The target is a bacteriocin immunity protein from a Candidatus Pacearchaeota archaeon.

Target sequence: MAKNDYEKKTAKEMLNLVEQYIKSQDKKPFAEKLNKLSNDVYYKNQSRVSQKMIDLSLAIHSFTQACLSGGRFQDLEEFVPDLKEIIGG

Starting minibinder sequence: MSLEEVKAEMKREMHDIYIELQEIRKNLKEVRELFEKYKDKFSSSQQKRIREGLDAIEENVDEKDDAVLEILKILKQ

The predicted pose of the binder on its target:
């Protein structure tokens, strides 16, 4: 496994969940998984990822926290290009 | 600091604020659940006043959510 395998593996998992969130009528299960994953990156694994991934994880955590707290289900499409860039780069 | 760097820092701070608002919303939900479970221990007047207070707090959180999202929208331009 190459260096940065954690970041690319995690970004791939996030992208998969974001795409499922976008497509699904019932968004809550995907918001829950995204909230947990982004929490782990942002609060526990910043040293293993780029600043771009840190900022993405905070934004995703922020928006999914609203979904889970009885707030609104924010659109997550804006994060797709950045996740793809991390995966490809 | 460049404008881009200022925007990035402001976005991080606004997301932190948004997370705190969601914690307030979660706590409000827990209070509502506890109140509904035990509401019979309160007079009708007390029940009305509690519901009005909880509704007022939730409206305030909703207004702050909207403000945060508007600022985030501007910072993404």
């Amino acid at each position: 496994m190459a260096k940065n395998d954690y970041e690319k593996k995690t970004a791939k998992e996030m992208l998969n969940l974001v795409e499922q969130y976008i497509k699904s009528q019932d968004k809550k299960p995907f918001a829950e998984k995204l909230n947990k994953l982004s929490n782990d990156v942002y609060y526990k694994n910043q040293s293993r990822v780029s600043q771009k991934m840190i900022d993405l994880s905070l934004a995703i955590h922020s928006f999914t926290q609203a979904c889970l707290s009885g707030g609104r289900f924010q659109d997550l499409e804006e994060f797709v290009p950045d996740l793809k860039e991390i995966i490809g780069g | 600091m460049s404008l881009e760097e200022v925007k990035a820092e402001m976005k991080r701070e606004m997301h932190d604020i948004y997370i705190e608002l969601q914690e307030i919303r979660k706590n409000l939900k827990e209070v509502r659940e506890l109140f509904e479970k035990y509401k019979d221990k309160f007079s009708s007047s007390q029940q009305k006043r509690i519901r009005e207070g909880l509704d007022a707090i939730e409206e305030n959180v909703d207004e702050k959510d909207d403000a945060v999202l508007e600022i985030l929208k501007i910072l993404k331009q």

All structures and effects on binding described here are computed rather than measured, and they may be mistaken.

Following K26Q/N27H/I74V, the binder's predicted affinity is maintained relative to the starting design, which is the first incumbent. On the binder's first helix, K26 only grazes target S69, and Q26 brushes target L68 and S69 just as lightly. Binder positions 27 and 74, on the first and second helices, make no lasting contact before or after. Such peripheral changes appear to matter little, and the incumbent stays.

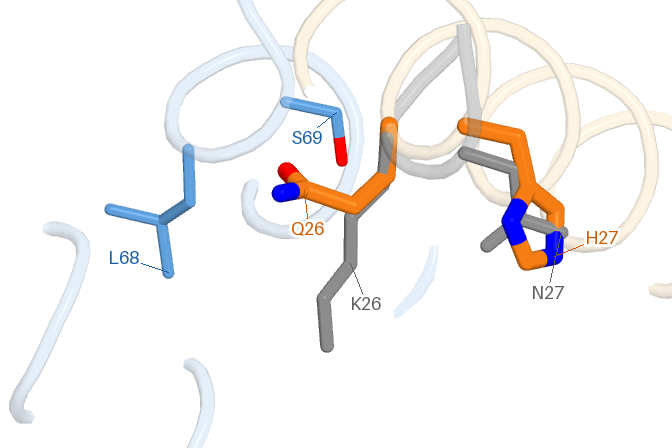
K26Q and N27H are shown near target L68 and S69, with old side chains in gray, new ones in orange and target residues in blue. Here and below, any dashes link polar atoms that lie close in one sampled model; only those that persist from model to model count as bonds in the text.

The predicted effect of H15Y/Y18F/E23F is neutral for binding. Binder H15, on the first helix, lies against target L58, A59, S62 and F63 and hydrogen-bonds to S62. Tyrosine covers the same residues without that bond. Binder F18 keeps the contacts of Y18 with target S62, F63 and A66 and adds Q74. Binder F23 rests on target Q65, which E23 hardly reached, while binder L69 loses target R72. Gains and losses may cancel, and the mutant is not adopted.

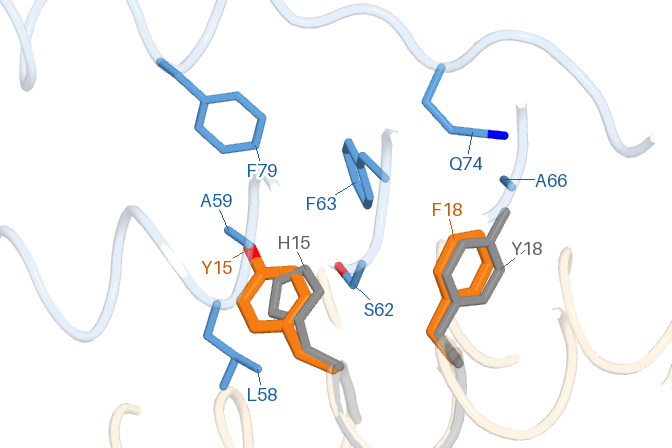
H15Y and Y18F are shown with target L58, A59, S62, F63, A66 and Q74.

With H15N/I19M/Q22G/E23L, the binder is expected to bind far less tightly. No reliable bound structure emerges, so the new contacts are unknown. In the incumbent, H15, I19 and Q22 form a stripe along the first helix that covers much of the target helix from L58 to S69, with E23 at the margin. Asparagine removes a ring, and glycine removes a side chain and tends to destabilize helices. Either could contribute, but the four mutations cannot be separated.

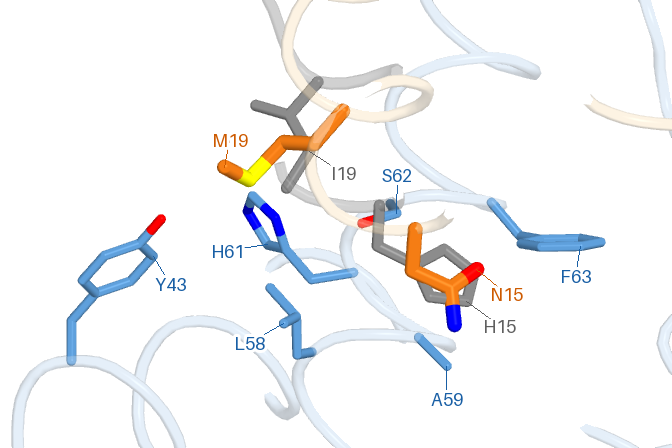
H15N and I19M are shown with target L58, A59, H61, S62 and F63.

After K26Q alone, computed affinity is maintained with the incumbent as reference. The glutamine again just skims target L68 and S69. The positive charge at this edge of the binder seems dispensable, and the starting design remains in place.

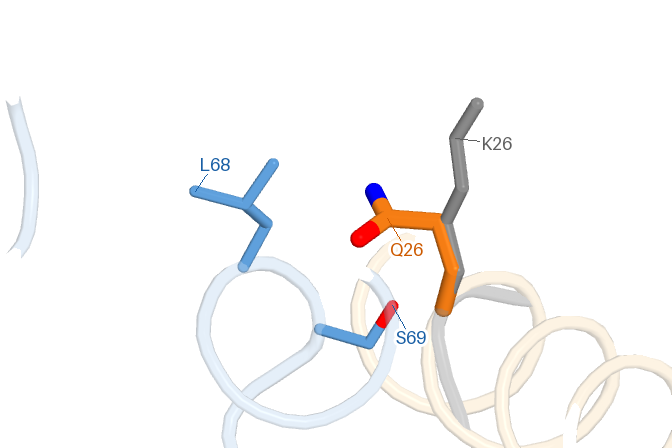
K26Q is shown beside target L68 and S69.

The modelled effect of I19L/R25H/D40G/E52A is favorable for binding. Binder L19 keeps the contacts of isoleucine with target H61 and S62 and also reaches Q65. Leucine branches farther from the backbone and suits helices well, which may improve the fit. Binder H25 retains target S69 but gives up the loop residues G70 and G71 that arginine touched, and binder Q22 loses its hydrogen bond to the backbone of target S69. Binder positions 40 and 52 lie away from the interface. No single mutation can take the credit, and all four pass into the new incumbent.

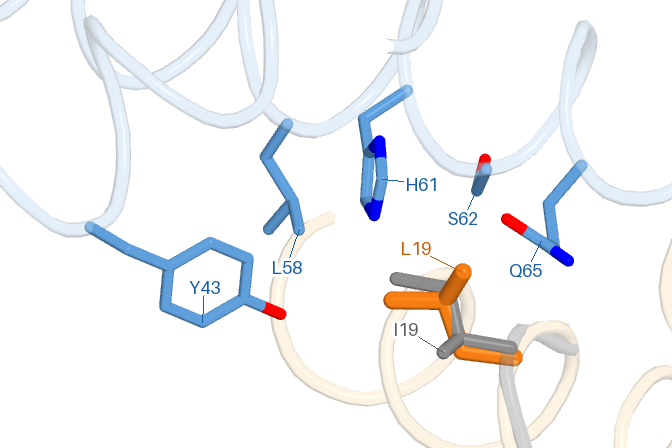
I19L is shown with target H61, S62 and Q65.

With L19I/Q22M/K26I/L69K, the binder is expected to bind much more weakly, and the complex cannot be modelled with confidence. Isoleucine at binder position 19 was workable in the starting design, and position 26 is peripheral. Suspicion therefore falls on the loss of binder Q22, which meets target Q65 and A66, and on L69K in the second helix. Binder L69 lies against target F63 and Q74, so lysine would bring a charge to an aromatic surface close to target R72. The mutant is set aside.

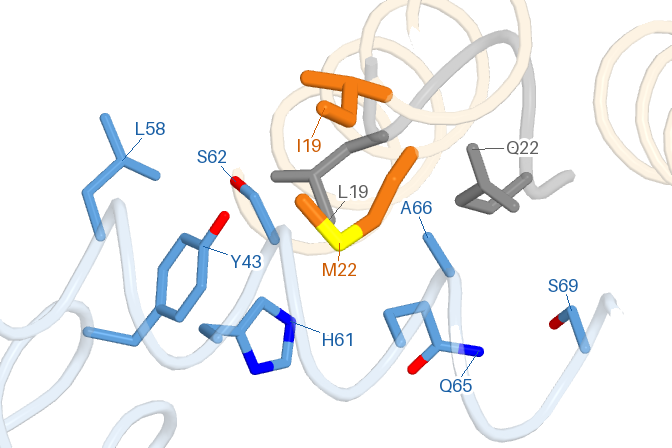
L19I and Q22M are shown with target H61, S62, Q65, A66 and S69.

Predicted affinity following Q22L decreases relative to the incumbent. Leucine meets target Q65 and A66 as glutamine does, but binder H25 loses its contact with target S69. The two side chains are similar in size, so this partly polar site may prefer an amide or an unbranched shape. The binder keeps Q22.

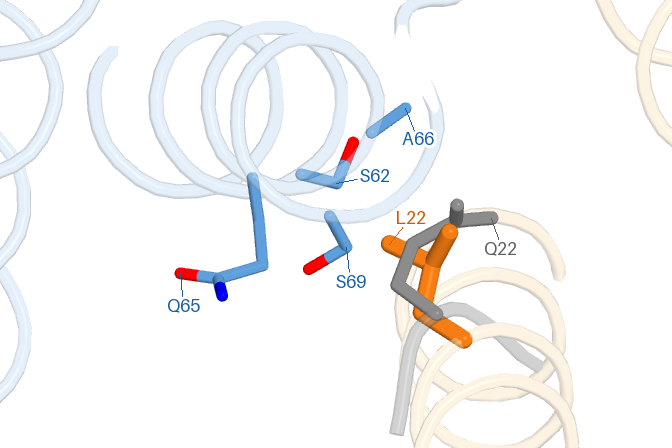
Q22L is shown with target Q65, A66 and S69.

The computed effect of D16L is favorable for binding. Binder D16, on the first helix, scarcely reaches target L58, whereas leucine settles against it. Exchanging a carboxylate for a hydrocarbon side chain probably helps bury this hydrophobic target residue, extending the patch covered by binder H15. The gain belongs to a single mutation, and L16 joins the incumbent.

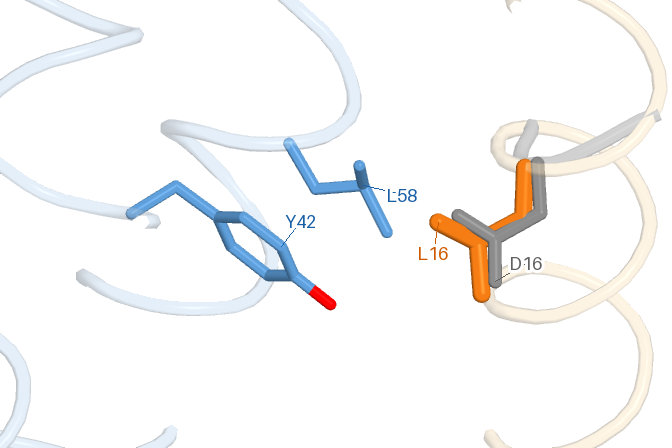
D16L is shown with target Y42 and L58.

With S2T/H15Y/N60E/L72I, the binder is predicted to bind less tightly. Binder Y15 again covers the histidine's site without the hydrogen bond to target S62, and I72 loses the faint contact of L72 with target F63. Binder positions 2 and 60 stay clear of the target. Along the second helix, D65 loses its salt bridge to target R72, L69 leaves target Q74, and K76 no longer rests against target E78. Since Y15 was tolerated in an earlier combination, a shift of this helix may contribute. The incumbent stands.

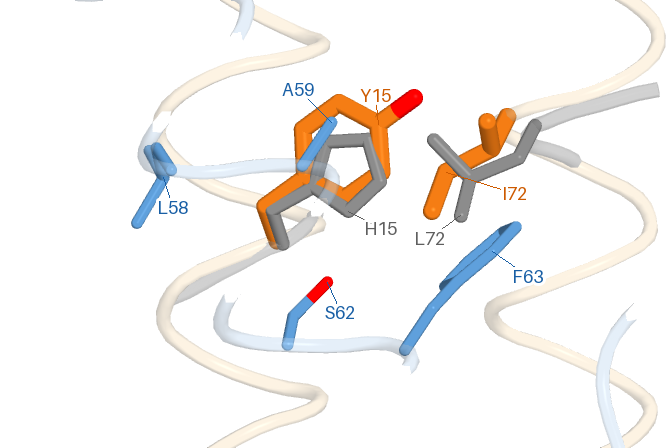
H15Y and L72I are shown with target L58, A59, S62 and F63.

Modelled affinity following L19S/H25Y/D62Q decreases sharply against the incumbent. Binder S19 hydrogen-bonds to target Q65 but is too short to cover H61, S62 and Q65 as leucine does, and binder H15 loses its packing against target S62. Binder Y25 has only a weak hold on target S69, while Q62, like D62, just grazes target R72. Lost packing at the center is a plausible cause, although L19S is not tested alone.

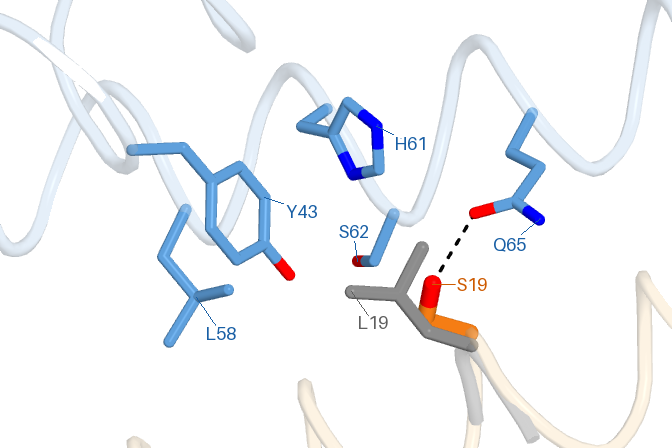
L19S is shown with target H61, S62 and Q65.

The predicted effect of Y18K/D62E/D65E is strongly unfavorable for binding, and no dependable complex is obtained. In the incumbent, the ring of Y18 lies over target S62, F63 and A66, and the side chain hydrogen-bonds to target Q74. Lysine replaces that flat surface with a flexible, charged chain. The other mutations lengthen two binder acids near target R72, one of which, D65, forms a salt bridge with it. The damage may come from either region.

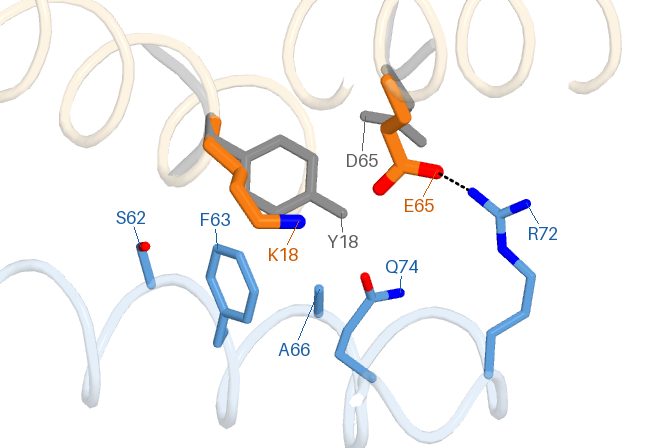
Y18K and D65E are shown with target S62, F63, A66, R72 and Q74.

With R12K/D62F/L72A, the binder is expected to bind less tightly. Binder R12, on the first helix, forms a salt bridge with target D55. Lysine keeps the charge but loses the bridge and lies against target L58, perhaps because it is shorter. Binder F62 gains contact with target G71 and R72, and H25 reaches G71, but A72 no longer touches target F63. Binder H15, D65 and K76 also lose contacts with target S62, R72 and E78, respectively. The net loss could conceal a helpful mutation, but none is carried forward.

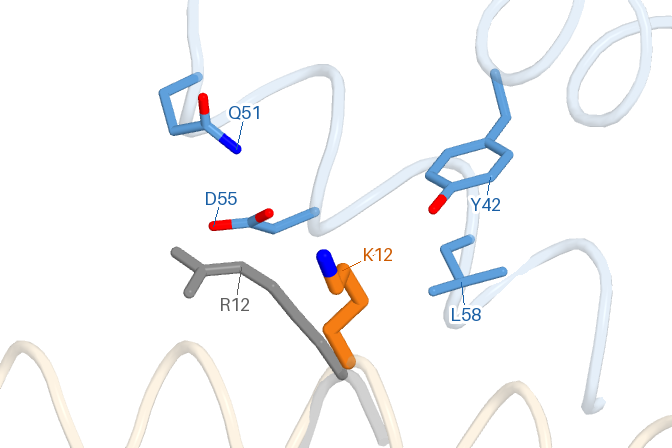
R12K is shown with target Q51, D55 and L58.

Following D65E alone, predicted affinity decreases with the incumbent as reference. Both acids form a salt bridge from the binder's second helix to target R72, so the contacts do not explain the loss. The mutant is rejected, and this mutation may have contributed to the decline with Y18K/D62E/D65E.

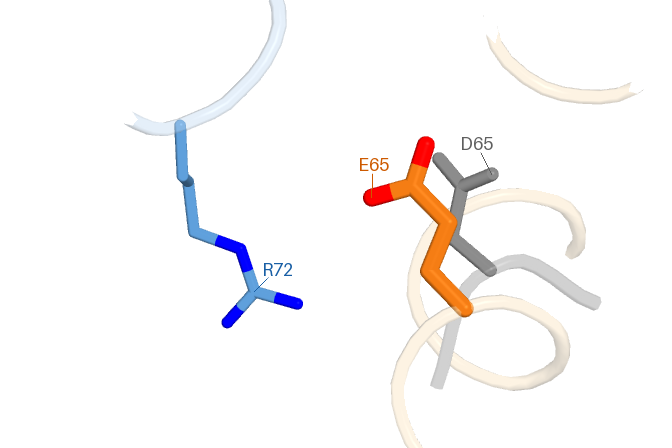
D65E is shown with target R72.

The computed effect of Y18F is neutral for binding. Phenylalanine preserves the contacts with target S62, F63 and A66 but cannot hydrogen-bond to target Q74, and binder L69 also loses Q74. The ring thus appears to matter more than the hydroxyl group. With nothing gained, the incumbent keeps Y18.

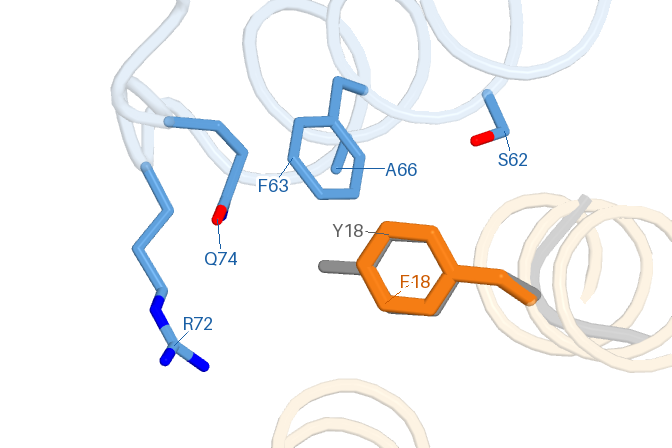
Y18F is shown with target S62, F63, A66 and Q74.

With K26Q/D62F/K76R, the binder is expected to bind more tightly. Binder D62 hardly touches target R72, whereas F62 lies against both G71 and R72, where a flat ring can suit an exposed backbone and an arginine side chain. Binder H25 gains target G71 and L69 gains target R72, although D65 gives up its salt bridge. Binder R76 preserves the contact and salt bridge of lysine with target E78, and Q26 remains peripheral. K26Q was neutral alone, which points toward F62, R76 or both. The triple mutant becomes the incumbent.

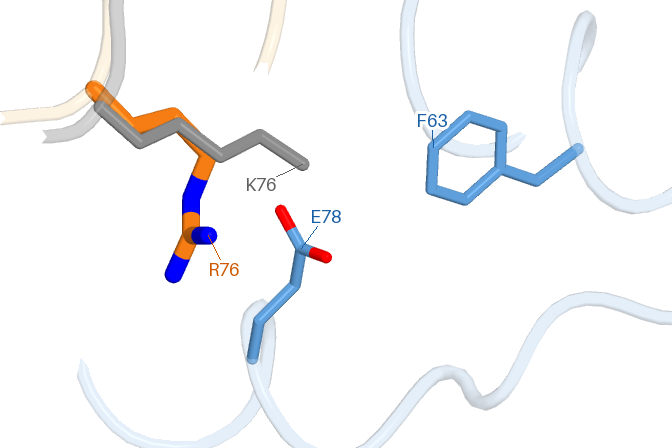
K76R is shown with target F63 and E78.

Predicted affinity following Y18R decreases greatly relative to this incumbent, and no credible bound structure is found. This time the loss of the binder's tyrosine is isolated. Arginine probably cannot reproduce the ring's fit over target S62, F63 and A66, and its charge may be poorly placed near target R72. Together with the results for phenylalanine and lysine, this argues for an uncharged aromatic residue.

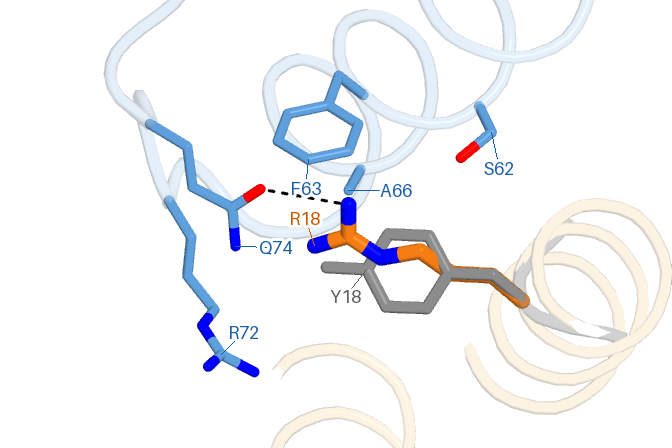
Y18R is shown with target S62, F63, A66, R72 and Q74.

The modelled effect of L19Y is unfavorable for binding. Tyrosine meets target H61, S62 and Q65, just as leucine does. Binder Y18 gains packing against target Q74, Q22 regains its hydrogen bond to the backbone of target S69, and E23 bonds to target Q65, while L69 loses target R72. These changes do not readily explain the decline, though the larger ring may fit less comfortably. Leucine stays.

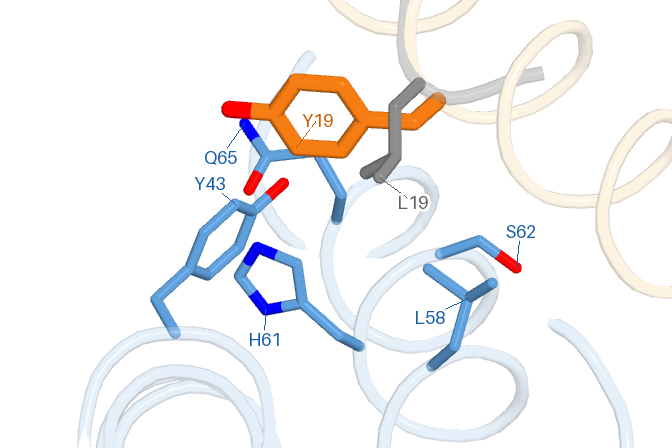
L19Y is shown with target H61, S62 and Q65.

With H15Y/F62E/V68A, the binder is predicted to bind far less tightly. Binder Y15 keeps target L58, A59 and F63 but loses S62 altogether. Binder E62 makes no stable contact, despite a charge complementary to target R72, and position 68 stays off the interface. Binder Q22 and H25 now engage target R72, while H25 leaves target S69 and G71 and binder D66 loses its salt bridge to R72. Removing the binder's F62 ring may unsettle the contacts around this target loop, but H15Y could share the blame. The incumbent is retained.

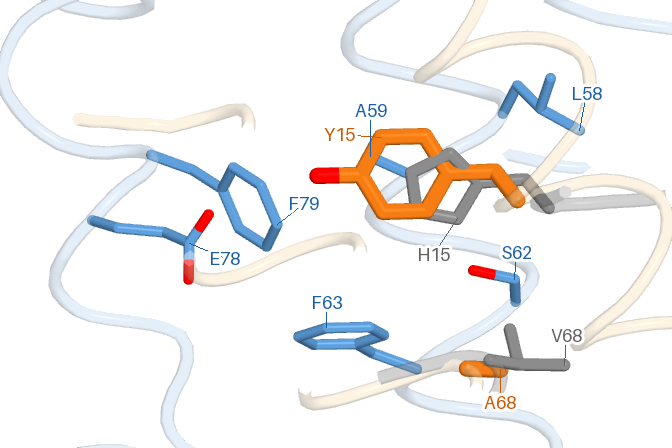
H15Y and V68A are shown with target L58, A59, S62 and F63.

The best design overall carries D16L/I19L/R25H/K26Q/D40G/E52A/D62F/K76R. It is predicted to bind far better than the starting design, and its interface is modelled with confidence.

Final sequence: MSLEEVKAEMKREMHLIYLELQEIHQNLKEVRELFEKYKGKFSSSQQKRIRAGLDAIEENVFEKDDAVLEILKILRQ

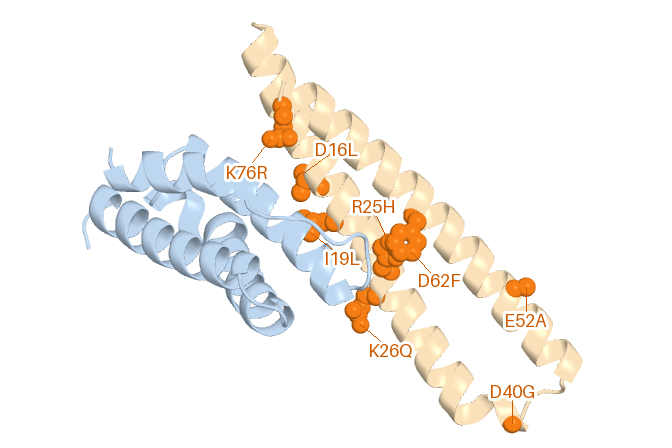
The whole final complex is shown with the target in pale blue, the binder in pale orange and the side chains that differ from the start as orange spheres.

Against this target, the predictions favor a binder whose first helix closely covers the target helix from D55 to S69. The clearest evidence, from single mutations, supports leucine at binder position 16 against target L58, an uncharged aromatic ring at 18 over target S62, F63 and A66, leucine rather than tyrosine at 19 against target H61, S62 and Q65, and glutamine rather than leucine at 22 beside target Q65 and A66. Combined mutations suggest, less firmly, keeping binder R12 for its salt bridge to target D55 and binder H15 for its packing and hydrogen bond to target S62.

On the binder's second helix, the favored design places F62 against target G71 and R72, pairs D66 with R72, sets the hydrophobic L69 against target F63, and offers a basic residue at 76 to target E78. The predictions discourage positive charge at binder position 18 and glutamate at 65. With less certainty, they also discourage small side chains at 19 and 22 and lysine at 69. Across the interface they tend to favor well-fitted packing, while an added hydrogen bond or a conserved charge is no assurance of better predicted binding.